# Designing a minibinder against the toxin RelE

A tryptophan on a strand, with an arginine-rich stretch nearby, is the most distinctive residue of this site on RelE, a bacterial addiction module toxin. All structures and binding outcomes here are computational estimates, and none has been measured.

Target sequence: MAGDPTAWTVEWHTTASGQRPLRTFLEGLAGRNREEAIALIELVGRWGNQLRPPRSKPLGGRLFESRGHDVRIFYTFRPGRRIVLLDGLVKKRDQIPHDVLALVRRYQSEAEATSAR

Starting binder, a helical miniprotein of 71 residues: SALEAAFRRFARIVIEEDGVDPEAVEASRTLFKLLFQDALRETDGDEAGIRRALDETRREARRELRLVREQ

Predicted structure:
Amino acid sequence: MAGDPTAWTVEWHTTASGQRPLRTFLEGLAGRNREEAIALIELVGRWGNQLRPPRSKPLGGRLFESRGHDVRIFYTFRPGRRIVLLDGLVKKRDQIPHDVLALVRRYQSEAEATSAR
Amino acid sequence: SALEAAFRRFARIVIEEDGVDPEAVEASRTLFKLLFQDALRETDGDEAGIRRALDETRREARRELRLVREQ
């Protein structure tokens, strides 16, 4: 077994058409928001399921939100110590817009269906 | 692991040739792995392909993701 057996394998979701929503989100960021997004991704990859509130908020159904000042990164856990990063958001308050949450849940379902094969 | 070894190669290159702060490189470890895996998928996985993937990831780190200190 190579590496640390407790290490997390981090992936970003790729849609059936080959799009990578989180990567696209990062490419559109600049300045402090970009730095914050990179830091949040690192925290999720390093701590995994040990990342606790207020830095991580469970959204139910194995969906989680890593939380910075303005940036949110959505992620889910998969068997085999895998983390799938689903998408990101720059938000101005704590509540996630309903349409964003619905989209992220669809990405989650896609990631779960691919792995189940 | 091959991915960890690739990260160490990347880190040495950007620290020594691009002057990137070692702490900034470590803070970007997870993002490197994500970018490198994407770049590696476009190759045959041989040494030439690994080098191309590292070069592409280095370009991404400089231009798009600002892993290199700007000033």
């Amino acid at each position: 077994m190579a590496g640390d057996p407790t290490a997390w394998t981090v992936e970003w979701h790729t849609t059936a058409s080959g799009q990578r929503p989180l990567r696209t989100f990062l490419e559109g960021l600049a300045g402090r928001n970009r730095e914050e997004a990179i830091a949040l991704i690192e925290l999720v990859g390093r701590w995994g399921n040990q990342l606790r509130p207020p830095r991580s908020k469970p959204l139910g159904g194995r969906l989680f939100e890593s939380r910075g000042h303005d940036v949110r990164i959505f992620y889910t856990f998969r068997p085999g110590r895998r983390i799938v990063l689903l998408d990101g958001l720059v938000k101005k308050r704590d509540q996630i817009p309903h349409d964003v949450l619905a989209l992220v849940r669809r990405y989650q379902s896609e990631a779960e269906a691919t792995s189940a094969r | 692991s091959a991915l960890e070894a690739a990260f160490r190669r990347f880190a040495r290159i950007v620290i020594e040739e691009d002057g990137v702060d070692p702490e900034a490189v470590e803070a970007s470890r997870t993002l490197f792995k994500l970018l490198f895996q994407d770049a590696l998928r476009e190759t045959d996985g041989d040494e030439a392909g690994i080098r191309r993937a590292l070069d592409e990831t280095r370009r991404e780190a400089r231009r798009e993701l600002r892993l290199v200190r700007e000033q």

At the start, the binder's second helix sets Leu31, Leu34, Leu35 and Asp38 against target Trp12, while its third helix passes target Arg23 and Arg34. Each design is made from, and compared with, the best one so far, called the baseline.

## Asparagine in place of Arg63

Problem: What happens with asparagine in place of Arg63, on the binder's third helix?

Solution: Computed binding stays about level, and the baseline is kept. The arginine only grazes target Arg34, and the asparagine has no lasting contact. Binder Glu60 also ceases to sit near the like-charged target Glu27, without evident benefit.

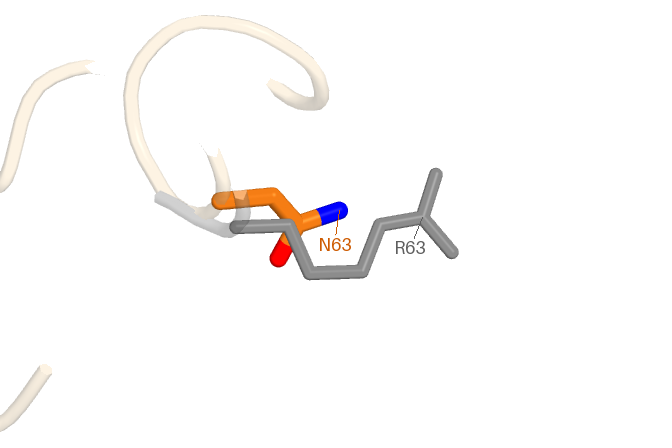
Asparagine (orange) in place of binder Arg63 (gray), with target residues, blue in other close-ups, too distant to draw. Only one of the repeated predictions is pictured each time, with dashes for its possible hydrogen bonds; some don't hold up in repeat predictions, and the text doesn't count them.

## Phenylalanine in place of Leu35

Problem: Binder Leu35 rests on target Trp12. How does phenylalanine fare there?

Solution: It underperforms in silico, so leucine stays. The ring keeps the contact with Trp12 and reaches target Arg23, while binder Leu31 gains packing against target Leu26. These added contacts do not explain the decline, though the larger, stiffer side chain may fit less comfortably.

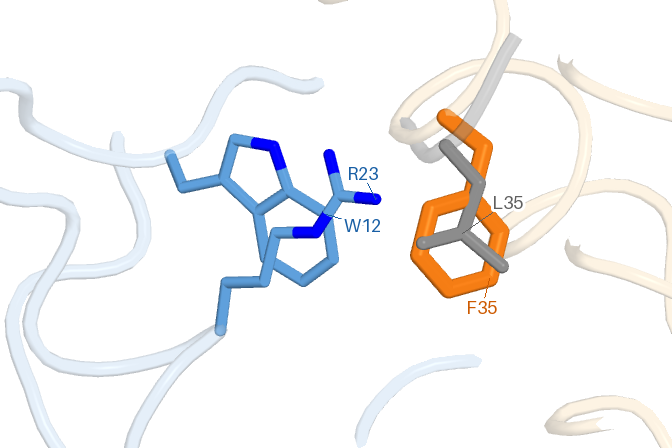
Phenylalanine in place of binder Leu35, with target Trp12 and Arg23.

## Serine in place of Thr30

Problem: Serine in place of binder Thr30 keeps a hydroxyl and removes a methyl group. What follows?

Solution: The modelled interaction gets weaker, and threonine is retained. Both residues hydrogen-bond to target Glu42 and touch target Ile41, but only threonine packs against target Val10. Binder Leu31 also loses its contact with target Trp12. The methyl group probably matters more than the contacts gained, from binder Leu34 to target Leu85 and from binder Gln37 to the Val10 backbone.

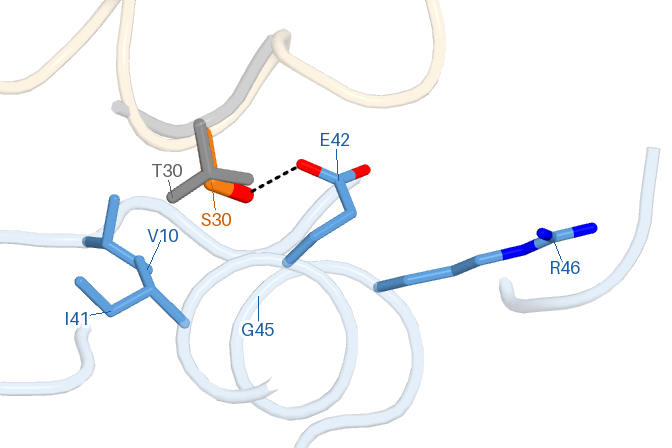
Serine in place of binder Thr30, with target Val10, Ile41, Glu42, Gly45 and Arg46.

## Alanine in place of Arg58

Problem: Arg58, on the binder's third helix, has no persistent target contact. What does alanine do in its place?

Solution: Computed binding goes up, and this design becomes the baseline. Alanine does not engage the target either, so the effect is presumably indirect. Binder Val68 now lies against target Arg34 and Glu35, and binder Gln37 hydrogen-bonds to the backbone of target Val10. Binder Glu60 is no longer close to target Glu27, although binder Arg29 loses its backbone hydrogen bond to target Glu42.

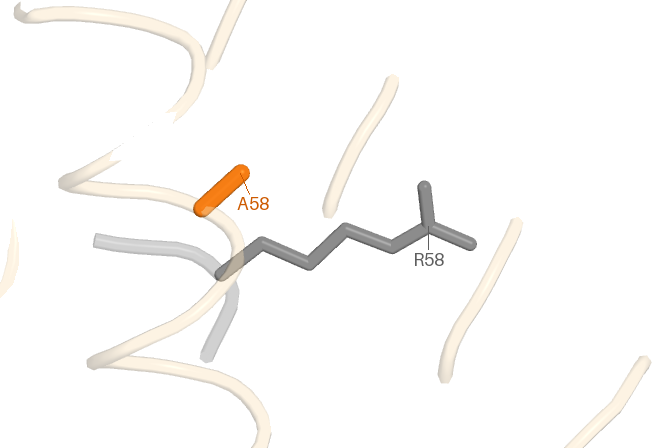
Alanine in place of binder Arg58, with no target residue near enough to draw.

## Tyrosines in place of Arg41 and Val68

Problem: What comes of tyrosine in place of both Arg41, on the binder's second helix, and Val68, on its third?

Solution: The design is far inferior by the score and is dropped. Arg41 hydrogen-bonds to target Thr14, whereas Tyr41 merely brushes target Arg20. Tyr68 gives up valine's packing against target Arg34 and Glu35, and the contacts of binder Gln37 with target Val10 and binder Leu67 with Arg34 disappear. The blame cannot be divided between the replacements from this design alone.

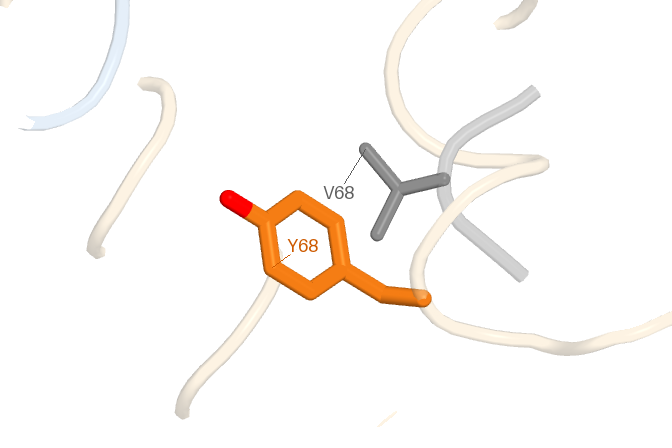
Tyrosine in place of binder Val68, with the old binder laid onto the new pose and no target residue close enough to draw.

## Tyrosine in place of Gln71

Problem: How does the complex respond to tyrosine in place of Gln71, at the binder's C terminus?

Solution: The replacement is predicted to destabilize it and is not kept. Either side chain lies against target Gly31, so the ring finds no new partner. Binder Gln37 loses its hydrogen bond to target Val10, and binder Glu60 again approaches target Glu27, which suggests a less favorable seating of the binder.

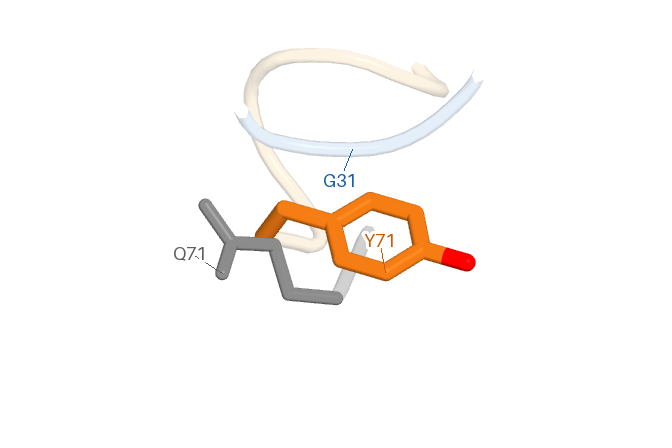
Tyrosine in place of binder Gln71 beside target Gly31, with the old binder laid onto the new pose.

## Glutamate in place of Leu34

Problem: Binder Leu34 faces a target strand. What is the effect of glutamate in its place?

Solution: Computed binding goes down sharply, and leucine remains. Leucine covers target Val10, Glu11 and Trp12, while the glutamate design cannot be placed reliably on the target. A likely reason is the cost of burying a charge against nonpolar surface, next to the acidic Glu11.

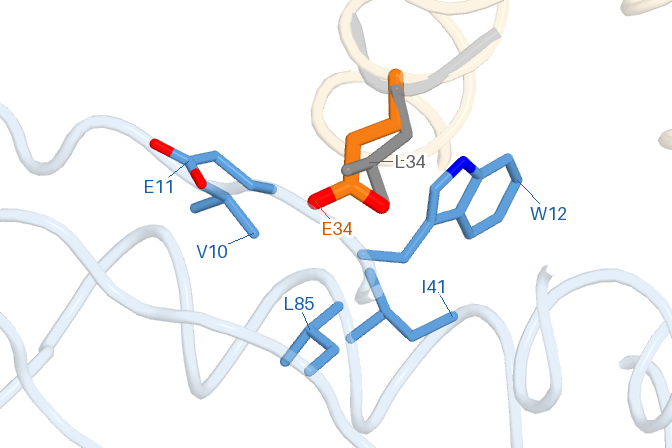
Glutamate in place of binder Leu34, laid onto the earlier pose, with target Val10, Glu11, Trp12, Ile41 and Leu85.

## Isoleucine in place of Val68

Problem: Isoleucine in place of binder Val68 adds a single carbon. Does it matter?

Solution: The design underperforms in silico, so valine is kept. Valine nestles against target Arg34 and Glu35, but isoleucine only skims Glu35, and binder Leu67 comes away from Arg34. Since tyrosine also loses this packing, the position seems to have little room for anything larger than valine.

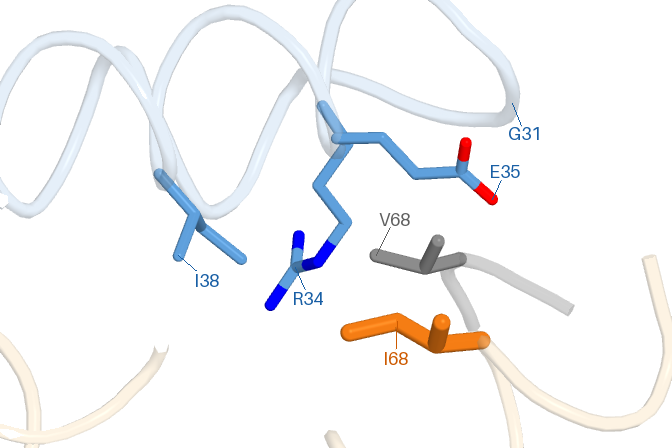
Isoleucine in place of binder Val68, with target Gly31, Arg34, Glu35 and Ile38.

## Methionine in place of Arg29

Problem: What about methionine in place of Arg29, on the binder's second helix?

Solution: The modelled interaction weakens, and the baseline stands. Arginine has only a glancing contact with target Glu42, while methionine makes a backbone hydrogen bond to it. Farther away, however, binder Leu67 and Val68 both stop packing against target Arg34, which may outweigh the local gain.

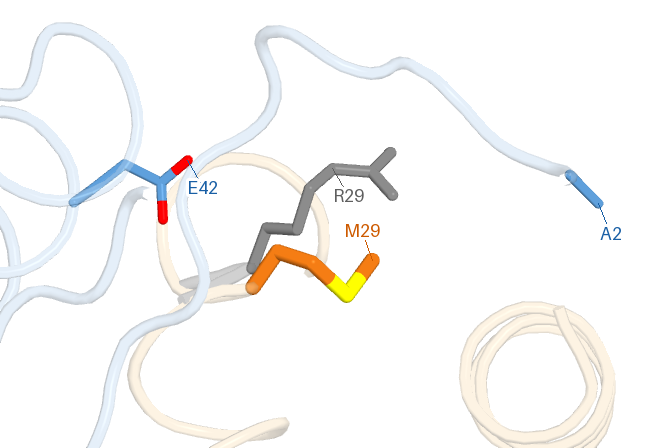
Methionine in place of binder Arg29, with target Ala2 and Glu42.

## Serine in place of Leu31

Problem: How does the design fare with serine in place of Leu31, on the binder's second helix?

Solution: It underperforms by a wide margin in silico and is set aside. Leucine bridges target Trp12 and Ile38, linking a strand to a helix. With serine, no trustworthy pose emerges, plausibly because a small polar side chain leaves that hydrophobic space unfilled.

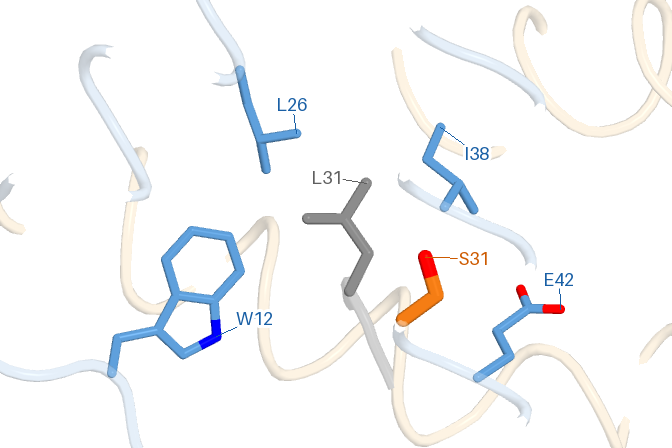
Serine in place of binder Leu31, laid onto the earlier pose, with target Trp12, Leu26, Ile38 and Glu42.

## Phenylalanine in place of Ala24, aspartate in place of Glu26

Problem: Early in the binder's second helix, what results from phenylalanine in place of Ala24 together with aspartate in place of Glu26?

Solution: The pair is predicted to stabilize the complex, and both enter the baseline. Phe24 reaches target Glu35 and Ile38, where alanine has no stable contact. Asp26 forms a salt bridge with target Arg46, which the longer glutamate hardly meets, and binder Arg29 regains its backbone hydrogen bond to target Glu42. Added packing and charge pairing could each help, but this design does not separate them.

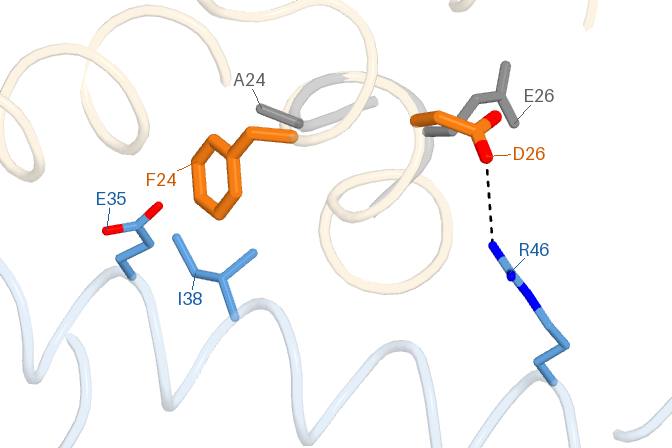
Phenylalanine in place of binder Ala24 and aspartate in place of Glu26, with target Glu35, Ile38 and Arg46.

## Isoleucine in place of Arg41

Problem: Binder Arg41 sits close to target Arg20. What does uncharged isoleucine do in its place?

Solution: The design is comparable by the score, so the baseline holds. Isoleucine touches Arg20 only lightly, removing both the like-charge pairing and arginine's hydrogen bond to target Thr14. These effects may cancel, or both may be minor.

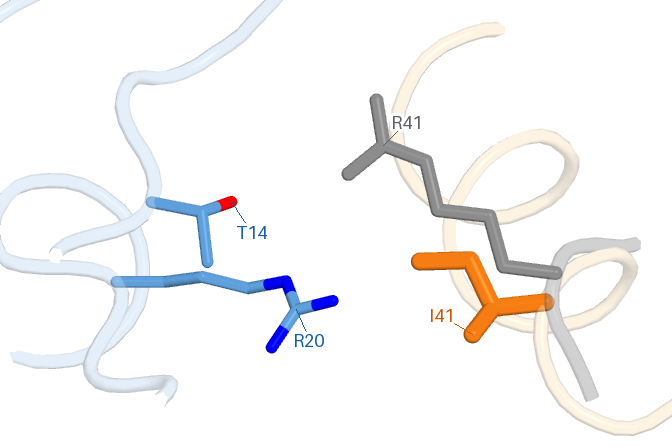
Isoleucine in place of binder Arg41, with target Thr14 and Arg20.

## Asparagine in place of Asp26, glutamine in place of Ala27

Problem: What happens when the binder carries asparagine in place of Asp26 and glutamine in place of Ala27?

Solution: Computed binding hardly moves, and neither is adopted. Asn26 loses the salt bridge to target Arg46, while Gln27 packs against target Glu42, which alanine scarcely reaches. Either the new packing compensates, or the salt bridge contributes little.

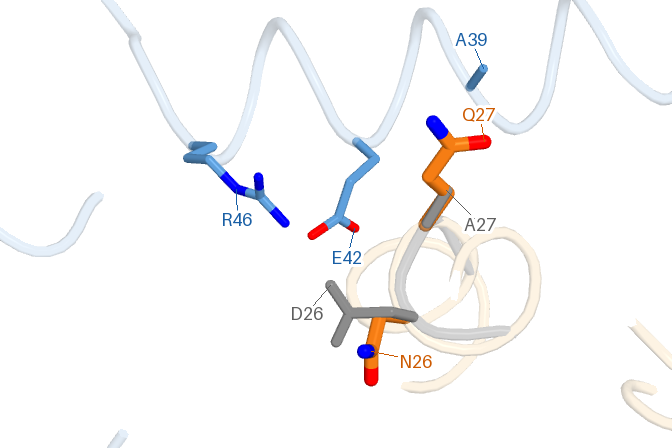
Asparagine in place of binder Asp26 and glutamine in place of Ala27, with target Ala39, Glu42 and Arg46.

## Valine in place of Leu34, isoleucine in place of Leu67

Problem: Valine in place of Leu34 and isoleucine in place of Leu67 keep both binder positions hydrophobic. How do they compare with the leucines?

Solution: The design is inferior by the score, and both leucines stay. Val34 still meets target Val10, Glu11 and Trp12, and Ile67 still meets target Arg34. Yet hydrogen bonds from binder Gln37 to Val10 and binder Asp38 to Trp12 vanish, while binder Arg41 gains a salt bridge to Glu11. The shorter valine may shift the helix, although neither replacement is tested alone.

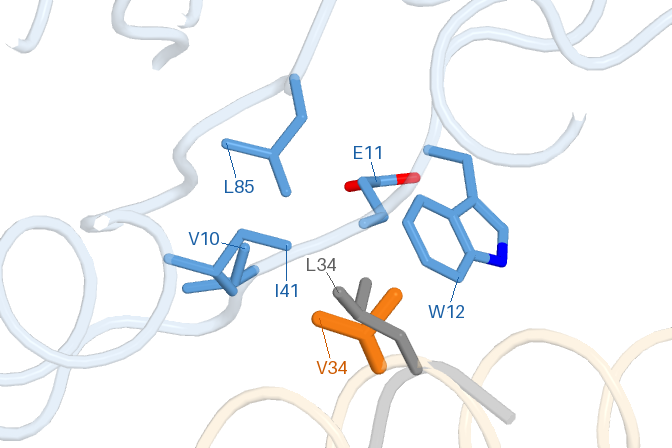
Valine in place of binder Leu34, with target Val10, Glu11, Trp12, Ile41 and Leu85.

## Serine in place of Glu64

Problem: Binder Glu64 forms a salt bridge with target Arg34. What does serine do in its place?

Solution: The modelled interaction gets stronger, making this the new baseline. Serine exchanges the salt bridge for a hydrogen bond to the same arginine. Exposed salt bridges often yield little, because charges must shed water and long side chains lose freedom, so a compact hydrogen bond may cost less here.

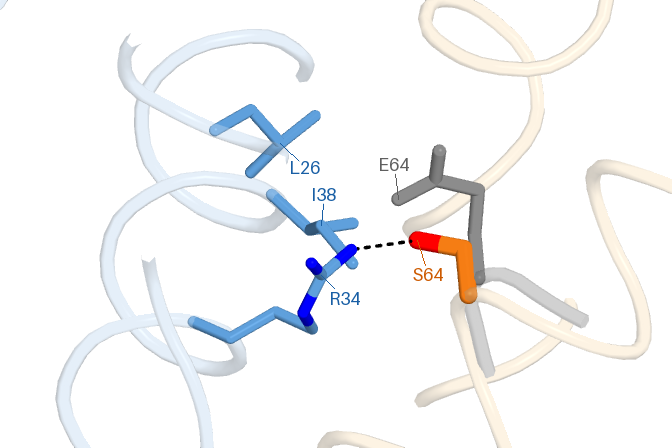
Serine in place of binder Glu64, with target Leu26, Arg34 and Ile38.

## Glycine in place of Leu67

Problem: What follows from glycine in place of Leu67, late in the binder's third helix?

Solution: The design performs about equally in silico, and leucine is kept. Side-chain packing against target Arg34 goes, but the backbone-to-backbone hydrogen bond with target Gly31 survives, and binder Ser64 adds a backbone hydrogen bond to Arg34. The leucine side chain appears dispensable in this setting.

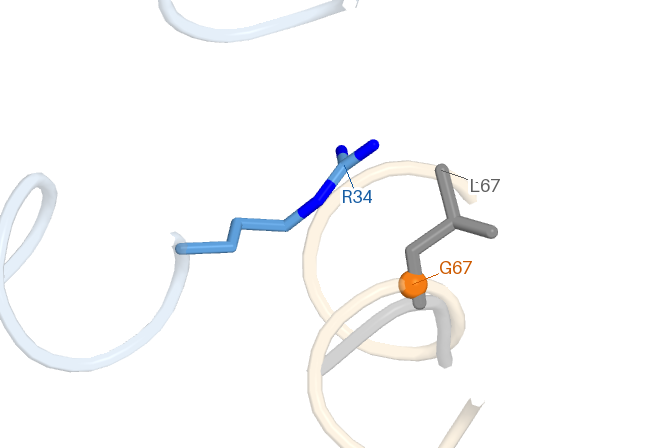
Glycine in place of binder Leu67, with target Arg34.

## Lysine in place of Arg41

Problem: Lysine in place of binder Arg41 keeps the charge in a different shape. Does it matter?

Solution: Predicted binding is essentially unchanged, as is the baseline. Lysine avoids the close approach to target Arg20 and only brushes target Thr14. Together with the isoleucine design, this suggests that the like-charge pairing costs little.

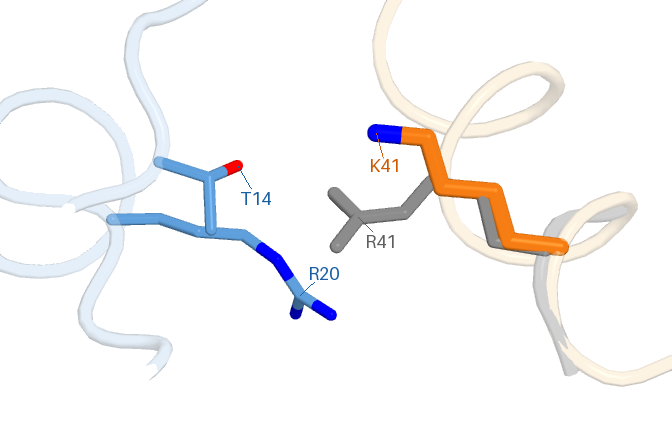
Lysine in place of binder Arg41, with target Thr14 and Arg20.

## What RelE wants from a binder

The best design carries phenylalanine in place of Ala24, aspartate in place of Glu26, alanine in place of Arg58 and serine in place of Glu64. It far outperforms the start in silico, and its interface is confidently predicted.

Final sequence: SALEAAFRRFARIVIEEDGVDPEFVDASRTLFKLLFQDALRETDGDEAGIRRALDETAREARRSLRLVREQ

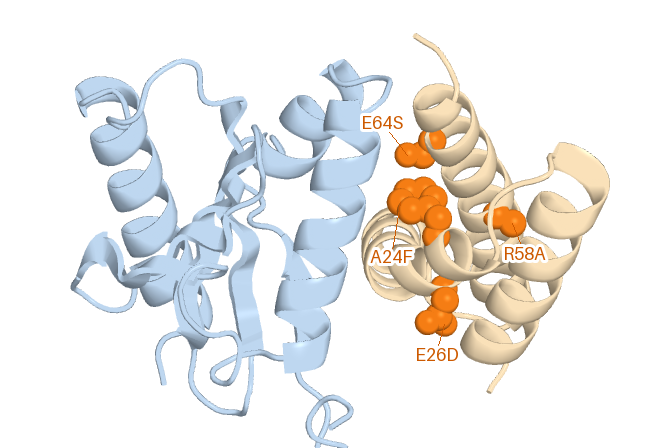
The final complex, with the target pale blue, the binder pale orange and side chains that differ from the start as orange spheres.

The predictions favor a hydrophobic center on the binder's second helix: leucines at 31, 34 and 35 around target Trp12, and threonine at 30 against target Val10, Ile41 and Glu42. Alongside, binder Asp38 pairs with target Arg20 and Arg23, and binder Gln37 bonds to the Val10 backbone, though neither is varied here. Binder Phe24 and Asp26, favored as a pair, extend the interface to target Glu35, Ile38 and Arg46.

On the binder's third helix, the predictions favor compact residues: serine at 64 and valine at 68 beside target Arg34, and alanine at 58 outside the interface. Binder positions 41, 63 and 67 tolerate the single replacements tried.

Above all, the predictions argue against polar or charged residues at binder positions 31 and 34. They also disfavor extra bulk at 35 and 68, serine at 30, methionine at 29 and tyrosine at 71.